Side-chain swaps in a minibinder against a Pseudomonas Imm11 family protein

The target was an Imm11 family protein from Pseudomonas: MLSGEESGVFKEGVAVSKDIKVCFEGSKRVSASKLLSYDFFYSDGPNLISPRLYELMRAENISGVQFVDADLMIGEVSYAGYKVFSVIDKSPAFNLKESVSEPLLSYMPDGPRWFSKIVLDDEAILSSDVVRAEEESSVIVVAARVKSIFENSSVRGVQFKD

The starting binder was: MILEPDYDELLVRFIPESKKNGYIINLDGNYYVLAKDKDSDEPKLYPAPYRPGNIFTLVRRDGEEKIFYEAEWDEEKKELTVIRKLR

Backbone model:
Amino acid sequence: MLSGEESGVFKEGVAVSKDIKVCFEGSKRVSASKLLSYDFFYSDGPNLISPRLYELMRAENISGVQFVDADLMIGEVSYAGYKVFSVIDKSPAFNLKESVSEPLLSYMPDGPRWFSKIVLDDEAILSSDVVRAEEESSVIVVAARVKSIFENSSVRGVQFKD
Amino acid sequence: MILEPDYDELLVRFIPESKKNGYIINLDGNYYVLAKDKDSDEPKLYPAPYRPGNIFTLVRRDGEEKIFYEAEWDEEKKELTVIRKLR
Repeated sequence: MLSGEESGVFKEGVAVSKDIKVCFEGSKRVSASKLLSYDFFYSDGPNLISPRLYELMRAENISGVQFVDADLMIGEVSYAGYKVFSVIDKSPAFNLKESVSEPLLSYMPDGPRWFSKIVLDDEAILSSDVVRAEEESSVIVVAARVKSIFENSSVRGVQFKD
Repeated sequence: MILEPDYDELLVRFIPESKKNGYIINLDGNYYVLAKDKDSDEPKLYPAPYRPGNIFTLVRRDGEEKIFYEAEWDEEKKELTVIRKLR
């Protein structure tokens, strides 16, 4: 049984402002100092990066990403200079013979697939330094130089898997 | 190589122009979240199996993909707060 909660959700949709802002809120379970020390953030929406990581990526001319200005709210304080990390290029990247997948929906055998094991194609040529895998677009694949750049600058919040 | 976070919890939550509040709905023992898809202004029901401590597993679709989150419901604020991305 649905309750009167429905009206609150629909009212928020009707009250949409014409001023568009991109904002993120820090987890209330995490201290401000910890949040401010990180450079790379997964979210329940697009990914977010710190001003420091943005400047590093700009200085190194890392390709494949579009950046959109964003604010990070921690408590009542808003921090500017953060960027949405939007990976816009796609490339084939998986070794499909060694990777394991199944149809996402059993009744759609030719539909989208769910990968339970991902093996990258060592010979794949990426279109940019940072791409989404065409086989599974939630997977971000990067060139080796990206790893070197991030590690040399102690970028916090990421790891790299072969 | 694959780039991914080195932590399991989500440190930040995306706040679109209008703040989206998930509503926990119990339909005869099955729990759902009423929320908007990122591709639609129309609210939809997402499966949200209950776990102890007001913890829910939110299954959200992004086109053809499923994204799984662990989330906590704050009854006083009527807000669902994502704790971490599961996959």

All structures and effects on binding described here were predicted by computer rather than measured.

The first variant was Asp6→Glu + Arg51→Gln + Val59→Gln. Binder Asp6 lay against target Gly157, Val158 and Gln159, while Arg51 and Val59 had no lasting contacts. The swaps were predicted to improve binding greatly, and all were carried forward as the running best. Glu6 added a hydrogen bond to the backbone of target Gly157, Gln51 met target Val9 and Phe10, and Gln59 grazed target Ser138. Glutamate's longer reach may have helped, but the binder also shifted, so no single swap could be credited.

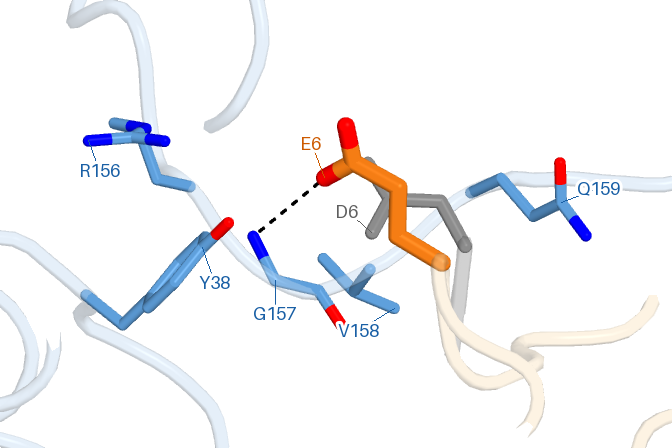
Asp6→Glu beside target Gly157, Val158 and Gln159, with the old side chain gray, the new one orange and target residues blue. Here and below, any dashes link polar atoms that lie close in one sampled model; a bond that most other predictions lack is treated as absent in the text.

Next came Pro5→Phe + Asn26→Asp + Tyr50→Ser. Binder Pro5 touched target Tyr42 and hydrogen-bonded through its backbone to target Gln159, Asn26 grazed target Val16 and Ser17, and Tyr50 rested on target Met108 and Pro112. This variant scored far below the running best. Phe5 reached target Phe40, Tyr42 and Asn47 but lacked the hydrogen bond, Asp26 met target Val16, and Ser50 fell out of contact. Losing proline's rigidity and tyrosine's broad ring may both have mattered.

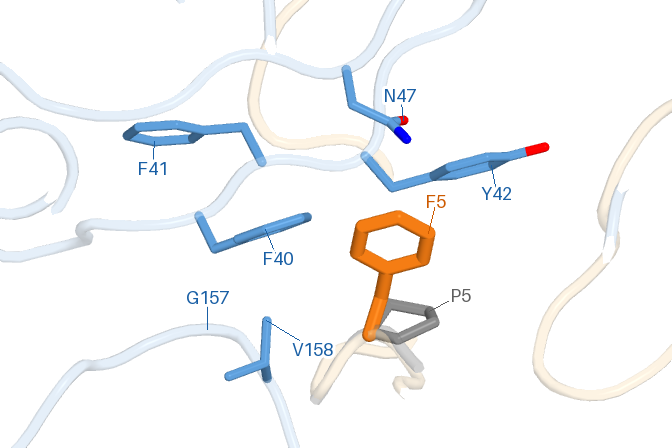
Pro5→Phe near target Phe40, Tyr42 and Asn47.

Pro5→Phe + Ile24→Leu + Tyr50→Phe changed the same proline and tyrosine, along with a strand isoleucine lying against target Phe10. The modelled interface deteriorated sharply. The binder shifted, with Phe5 among target Phe40, Phe41, Tyr42 and Asn47, again without its hydrogen bond. Leu24 still touched target Phe10, while Phe50 kept only target Pro112. The extra aromatic contacts at position 5 apparently did not compensate for a disturbed fit.

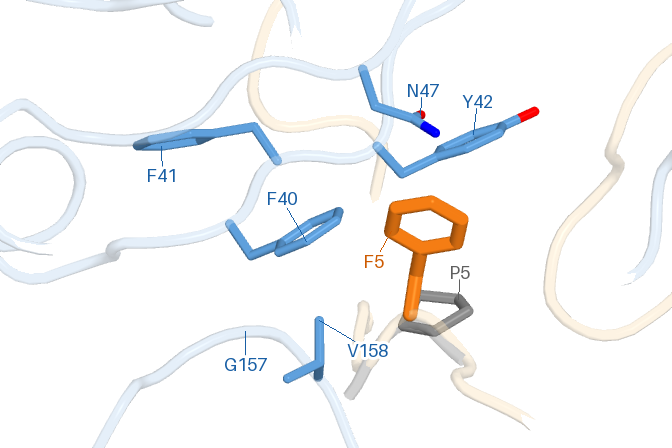
Pro5→Phe with target Phe40, Phe41 and Tyr42.

In Leu10→Asp + Ile24→Thr + Tyr50→Ser, the newly varied residue was binder Leu10, which lay across target Tyr42, Ser43 and Asp44. The combination was predicted to impair binding. Asp10 only skimmed target Ser27 and Arg29, Thr24 stayed on target Phe10, and Ser50 again lost contact. Repulsion from target Asp44 may have pushed the new carboxylate away from the loop that leucine had covered.

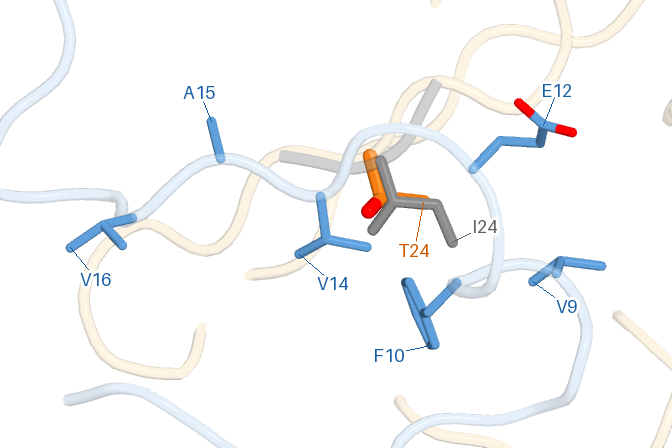
Ile24→Thr near target Val9, Phe10 and Val14.

Glu9→His + Thr57→Val + Phe68→Tyr involved a loop residue with no regular partner and two strand residues: Thr57 touched target Leu104, and Phe68 touched target Leu104 and Trp114. The variant scored above the running best and replaced it, so these swaps were carried forward too. Tyr68 preserved the ring contacts and added a hydrogen bond to target Glu136, a plausible benefit of its hydroxyl. His9 and Val57 made only faint contacts, but binder Leu11 and Val12 gained backbone hydrogen bonds with target Tyr42, which may also have contributed.

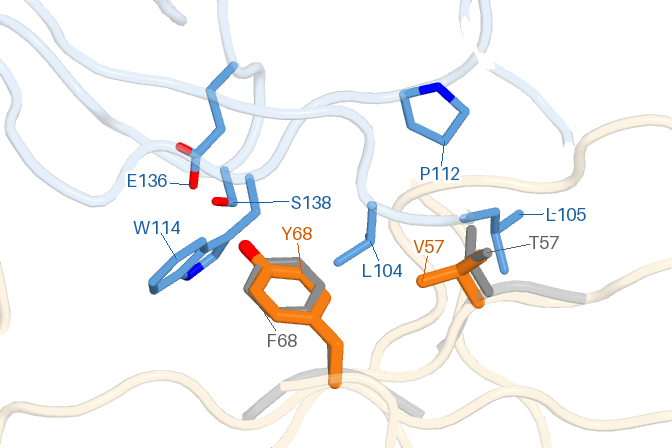
Phe68→Tyr + Thr57→Val beside target Leu104, Trp114 and Glu136.

Tyr23→Pro + Ile24→Phe + Tyr50→Phe followed. In the running best, Tyr23 brushed target Ile20, Ile24 touched target Ser7 and Phe10, and Tyr50 now sat on target Leu104 and Pro112. Predicted binding was severely impaired. Pro23 had no stable partner, Phe24 met target Val9 and Phe10, and Phe50 retained tyrosine's contacts. Proline lacks a backbone amide hydrogen and suits most strand positions poorly, so the damage may have begun in the binder's own sheet.

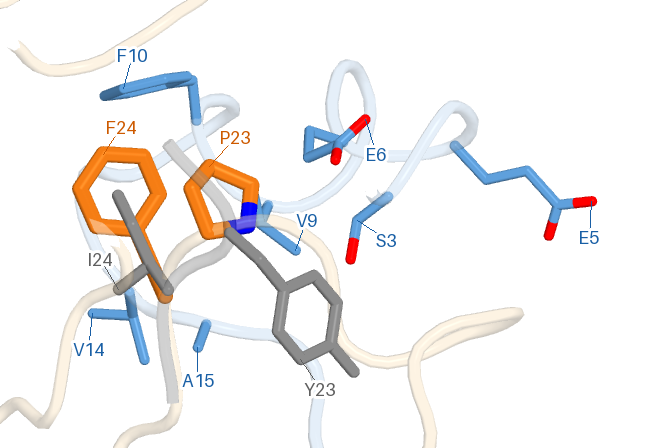
Ile24→Phe + Tyr23→Pro near target Val9, Phe10 and Val14.

The next swaps were Tyr7→Phe + Phe14→Tyr + Glu17→Ser. Binder Tyr7 leaned on target Tyr42, Phe14 on target Phe24 and Pro46, and Glu17 on target Ile20 and Lys21, hydrogen-bonding to the lysine's backbone. The modelled interface deteriorated. Phe7 moved to target Tyr38, Tyr14 kept its neighbours and added target Val22, and Ser17 lost contact, probably because it was too short. The backbone bonds from binder Leu11 and Val12 to target Tyr42 also disappeared.

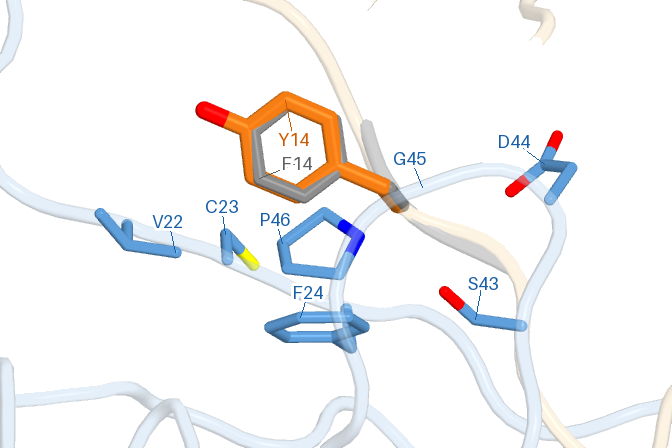
Phe14→Tyr among target Val22, Phe24 and Pro46.

Leu3→Tyr + Phe14→Leu + Asp28→Asn varied Phe14 again. Binder Leu3 nestled among target Phe40, Val142 and Phe160 and paired its backbone with target Ile140, while Asp28 grazed target Ser86 and Ile88. The result scored below the running best. Tyr3 lost that hydrophobic site and the pairing, suggesting it was too bulky or polar, and Leu14 no longer reached target Pro46. New hydrogen bonds from Asn28 to target Gln66 and Ser86 did not rescue the variant.

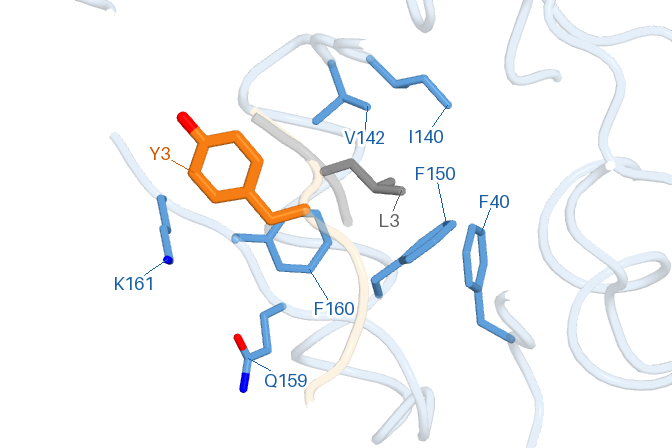
Leu3→Tyr with target Phe40, Ile140, Val142 and Phe160.

Asn26→Asp + Phe56→Gly + Lys78→Arg altered binder strand residues that had no persistent contact with the target. This variant scored far below the running best. The replacements made no lasting contacts either, yet the binder shifted, and its Val12 lost the backbone bond to target Tyr42. Contacts at the swapped sites did not explain the outcome, though trading a large ring for flexible glycine could have loosened the fold.

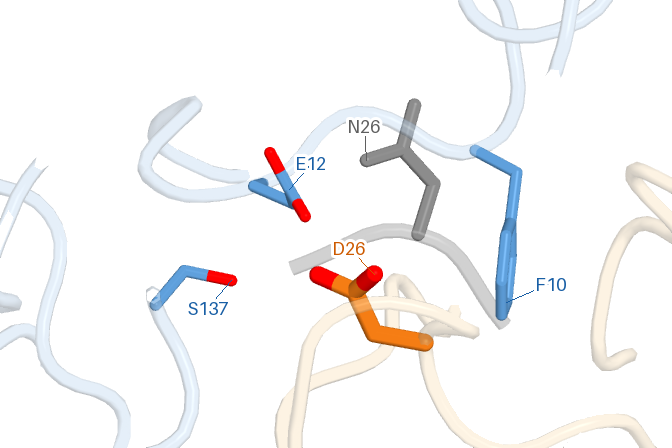
Asn26→Asp near target Phe10, Glu12 and Ser137, with the old binder laid onto the new pose.

Phe14→Asn + Tyr50→Asn + Phe56→Val replaced the ring on target Phe24 and Pro46, the ring on target Leu104 and Pro112, and a ring without a target partner. The modelled interface deteriorated greatly. In a shifted pose, Asn14 only skimmed target Lys21, Val22 and Cys23, Asn50 brushed target Leu2, and Val56 grazed target Phe10. Small, polar asparagine was probably a poor cover for either hydrophobic patch.

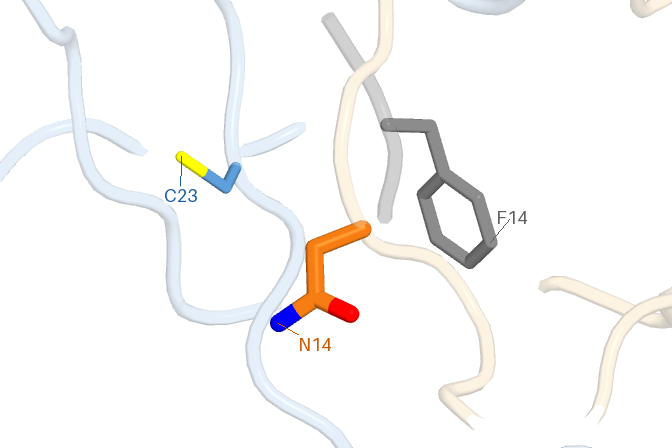
Phe14→Asn beside target Cys23, with the old binder laid onto the new pose.

Another variant combined Glu6→Val + Val12→Tyr + Tyr32→Val. Binder Glu6 adjoined target Gly157 and Val158, Val12 fitted among target Phe24, Phe41, Ser43 and Leu48, and Tyr32 covered target Gly45 and Pro46. These swaps were predicted to impair binding heavily. Val6 held on to both neighbours, but Val32 hardly reached its own. Tyr12 met target Phe41 and Leu72 and bonded to the backbone of target Leu35, while the pairing with target Tyr42 vanished. Its ring may have been too large for valine's site.

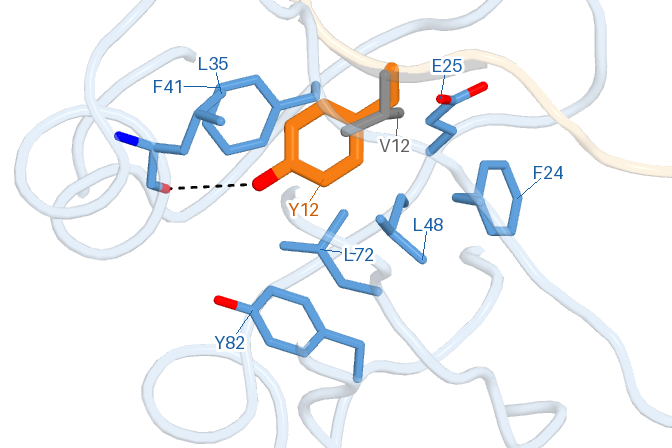
Val12→Tyr among target Phe24, Leu35, Phe41 and Leu72.

With Gly22→Val + Pro52→Leu + Glu75→Leu, the old residues were a strand glycine without regular contacts, a loop proline on target Met108 and Pro112, and a glutamate brushing target Val9. The variant scored far below the running best. Leu52 kept only target Met108, and neither Val22 nor Leu75 engaged the target. Glycine and proline both support particular backbone shapes, so replacing them may have distorted the binder.

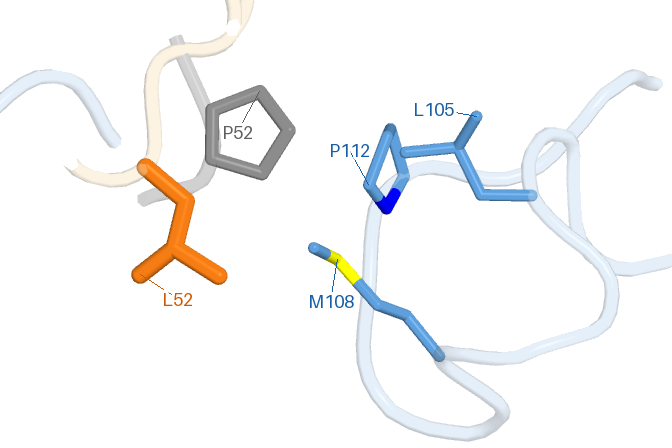
Pro52→Leu near target Leu105, Met108 and Pro112.

Tyr7→Leu + Asn26→Tyr + Tyr50→His returned to the tyrosine on target Tyr42, the unengaged asparagine, and the tyrosine on target Leu104 and Pro112. Predicted binding was essentially unchanged, and the swaps were not kept. Leu7 still touched target Tyr42, Tyr26 paired its backbone with target Val14, and His50 retained target Pro112. Binder Lys66 and Tyr68 lost their bonds to target Glu136, so gains and losses may have cancelled.

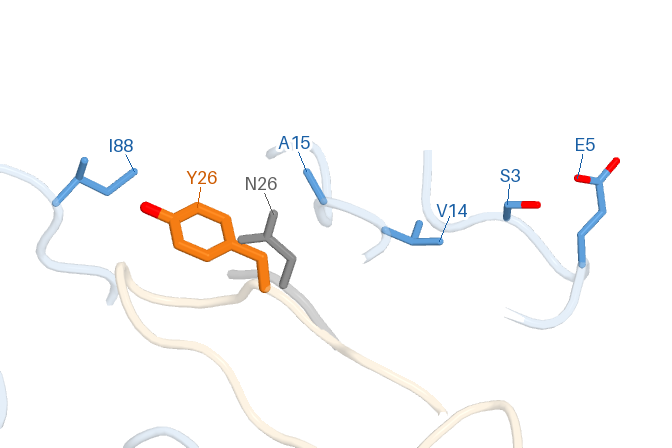
Asn26→Tyr beside target Val14, Ala15 and Ile88.

In Arg13→Met + Lys78→Glu + Leu86→Phe, the original Arg13 paired its backbone with target Glu25 and lay against target Asp44, Lys78 had no partner, and Leu86 touched target Leu105. The modelled interface deteriorated. Phe86 added target Leu104, and Glu78 stayed unengaged. The binder shifted, and Met13 took over Phe14's former place on target Phe24 and Pro46. A hydrophobic residue here may have drawn the strand out of register, whereas arginine suited its acidic neighbours.

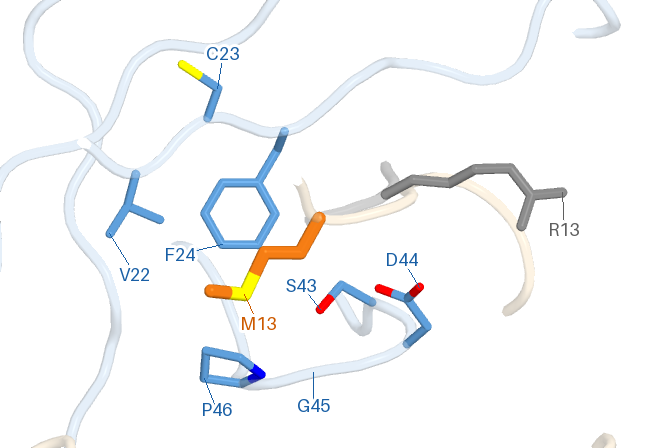
Arg13→Met with target Val22, Phe24, Asp44 and Pro46.

Tyr7→Ala + His9→Ile + Tyr23→His changed the tyrosine resting on target Tyr42, a histidine grazing that same residue, and the tyrosine brushing target Ile20. It scored about level with the running best, which was retained. Ala7 and Ile9 made only light contacts, while His23 met target Val14. The ring at binder position 7 therefore seemed dispensable, although new hydrogen bonds elsewhere could have masked a cost.

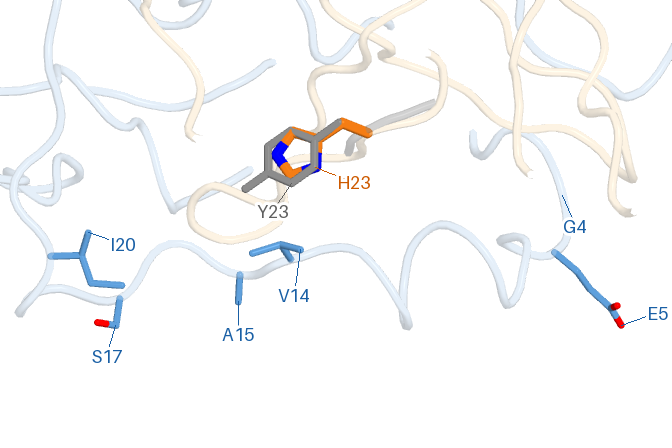
Tyr23→His near target Val14, Ala15 and Ile20.

Pro5→Lys + Lys20→Thr + Val57→Trp replaced the proline now lying on target Phe40 and Tyr42, a lysine without a partner, and a valine skimming target Leu104 and Leu105. The swaps were predicted to impair binding. Trp57 spread over target Leu104, Leu105, Met108 and Pro112, and Thr20 remained unengaged. Lys5 kept the backbone bond to target Gln159 but lost target Phe40, and binder Glu4 lost its salt bridge to target Lys161. Together with the Phe5 variants, this suggested that proline's shape mattered beyond its hydrogen bond.

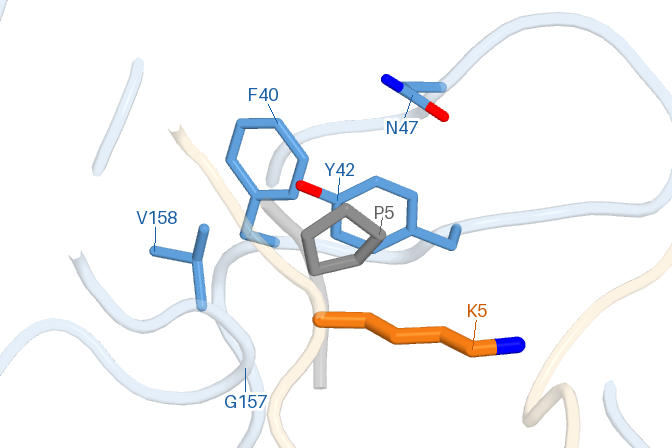
Pro5→Lys beside target Phe40, Tyr42 and Asn47.

The best design overall carried Asp6→Glu + Glu9→His + Arg51→Gln + Thr57→Val + Val59→Gln + Phe68→Tyr. It scored far above the start, with a confidently predicted interface.

Its sequence was: MILEPEYDHLLVRFIPESKKNGYIINLDGNYYVLAKDKDSDEPKLYPAPYQPGNIFVLQRRDGEEKIYYEAEWDEEKKELTVIRKLR

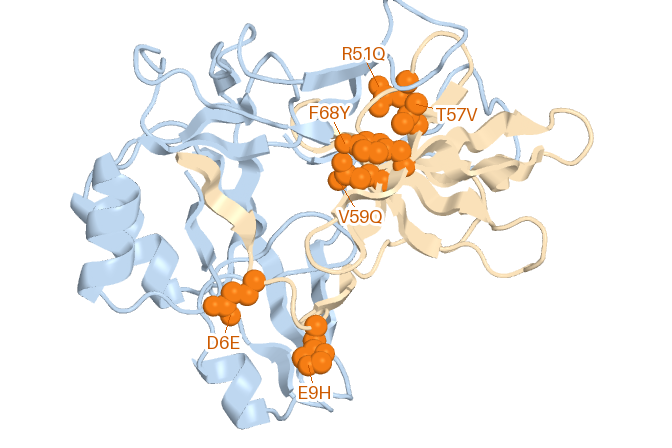
The final complex, with the target pale blue, the binder pale orange and side chains that differ from the start as orange spheres.

The predictions favored a binder whose opening stretch paired its backbone with the target around Ile140 to Val142, Gly157 to Lys161, Cys23 to Ser27, and Tyr42. Along that stretch they favored closely fitting side chains: leucine at binder position 3, proline at 5, a hydrophobic residue at 10, compact valine at 12, arginine at 13 beside target Asp44, and phenylalanine at 14 on target Phe24 and Pro46. Binder positions 7 and 9 appeared more tolerant.

Elsewhere, the favored design covered target Leu104, Met108, Pro112 and Trp114 with the rings of binder Tyr50, Pro52 and Tyr68. It matched charges too, with binder Glu4 and Glu64 at target Lys161, Lys66 at target Glu136, and Arg87 at target Glu102. The predictions disfavored bulky rings at binder positions 3, 5 and 12, small polar residues on hydrophobic patches, and glycine or proline swaps likely to disturb the fold, even away from the interface. Because the swaps were always made in groups, each of these preferences remained an inference.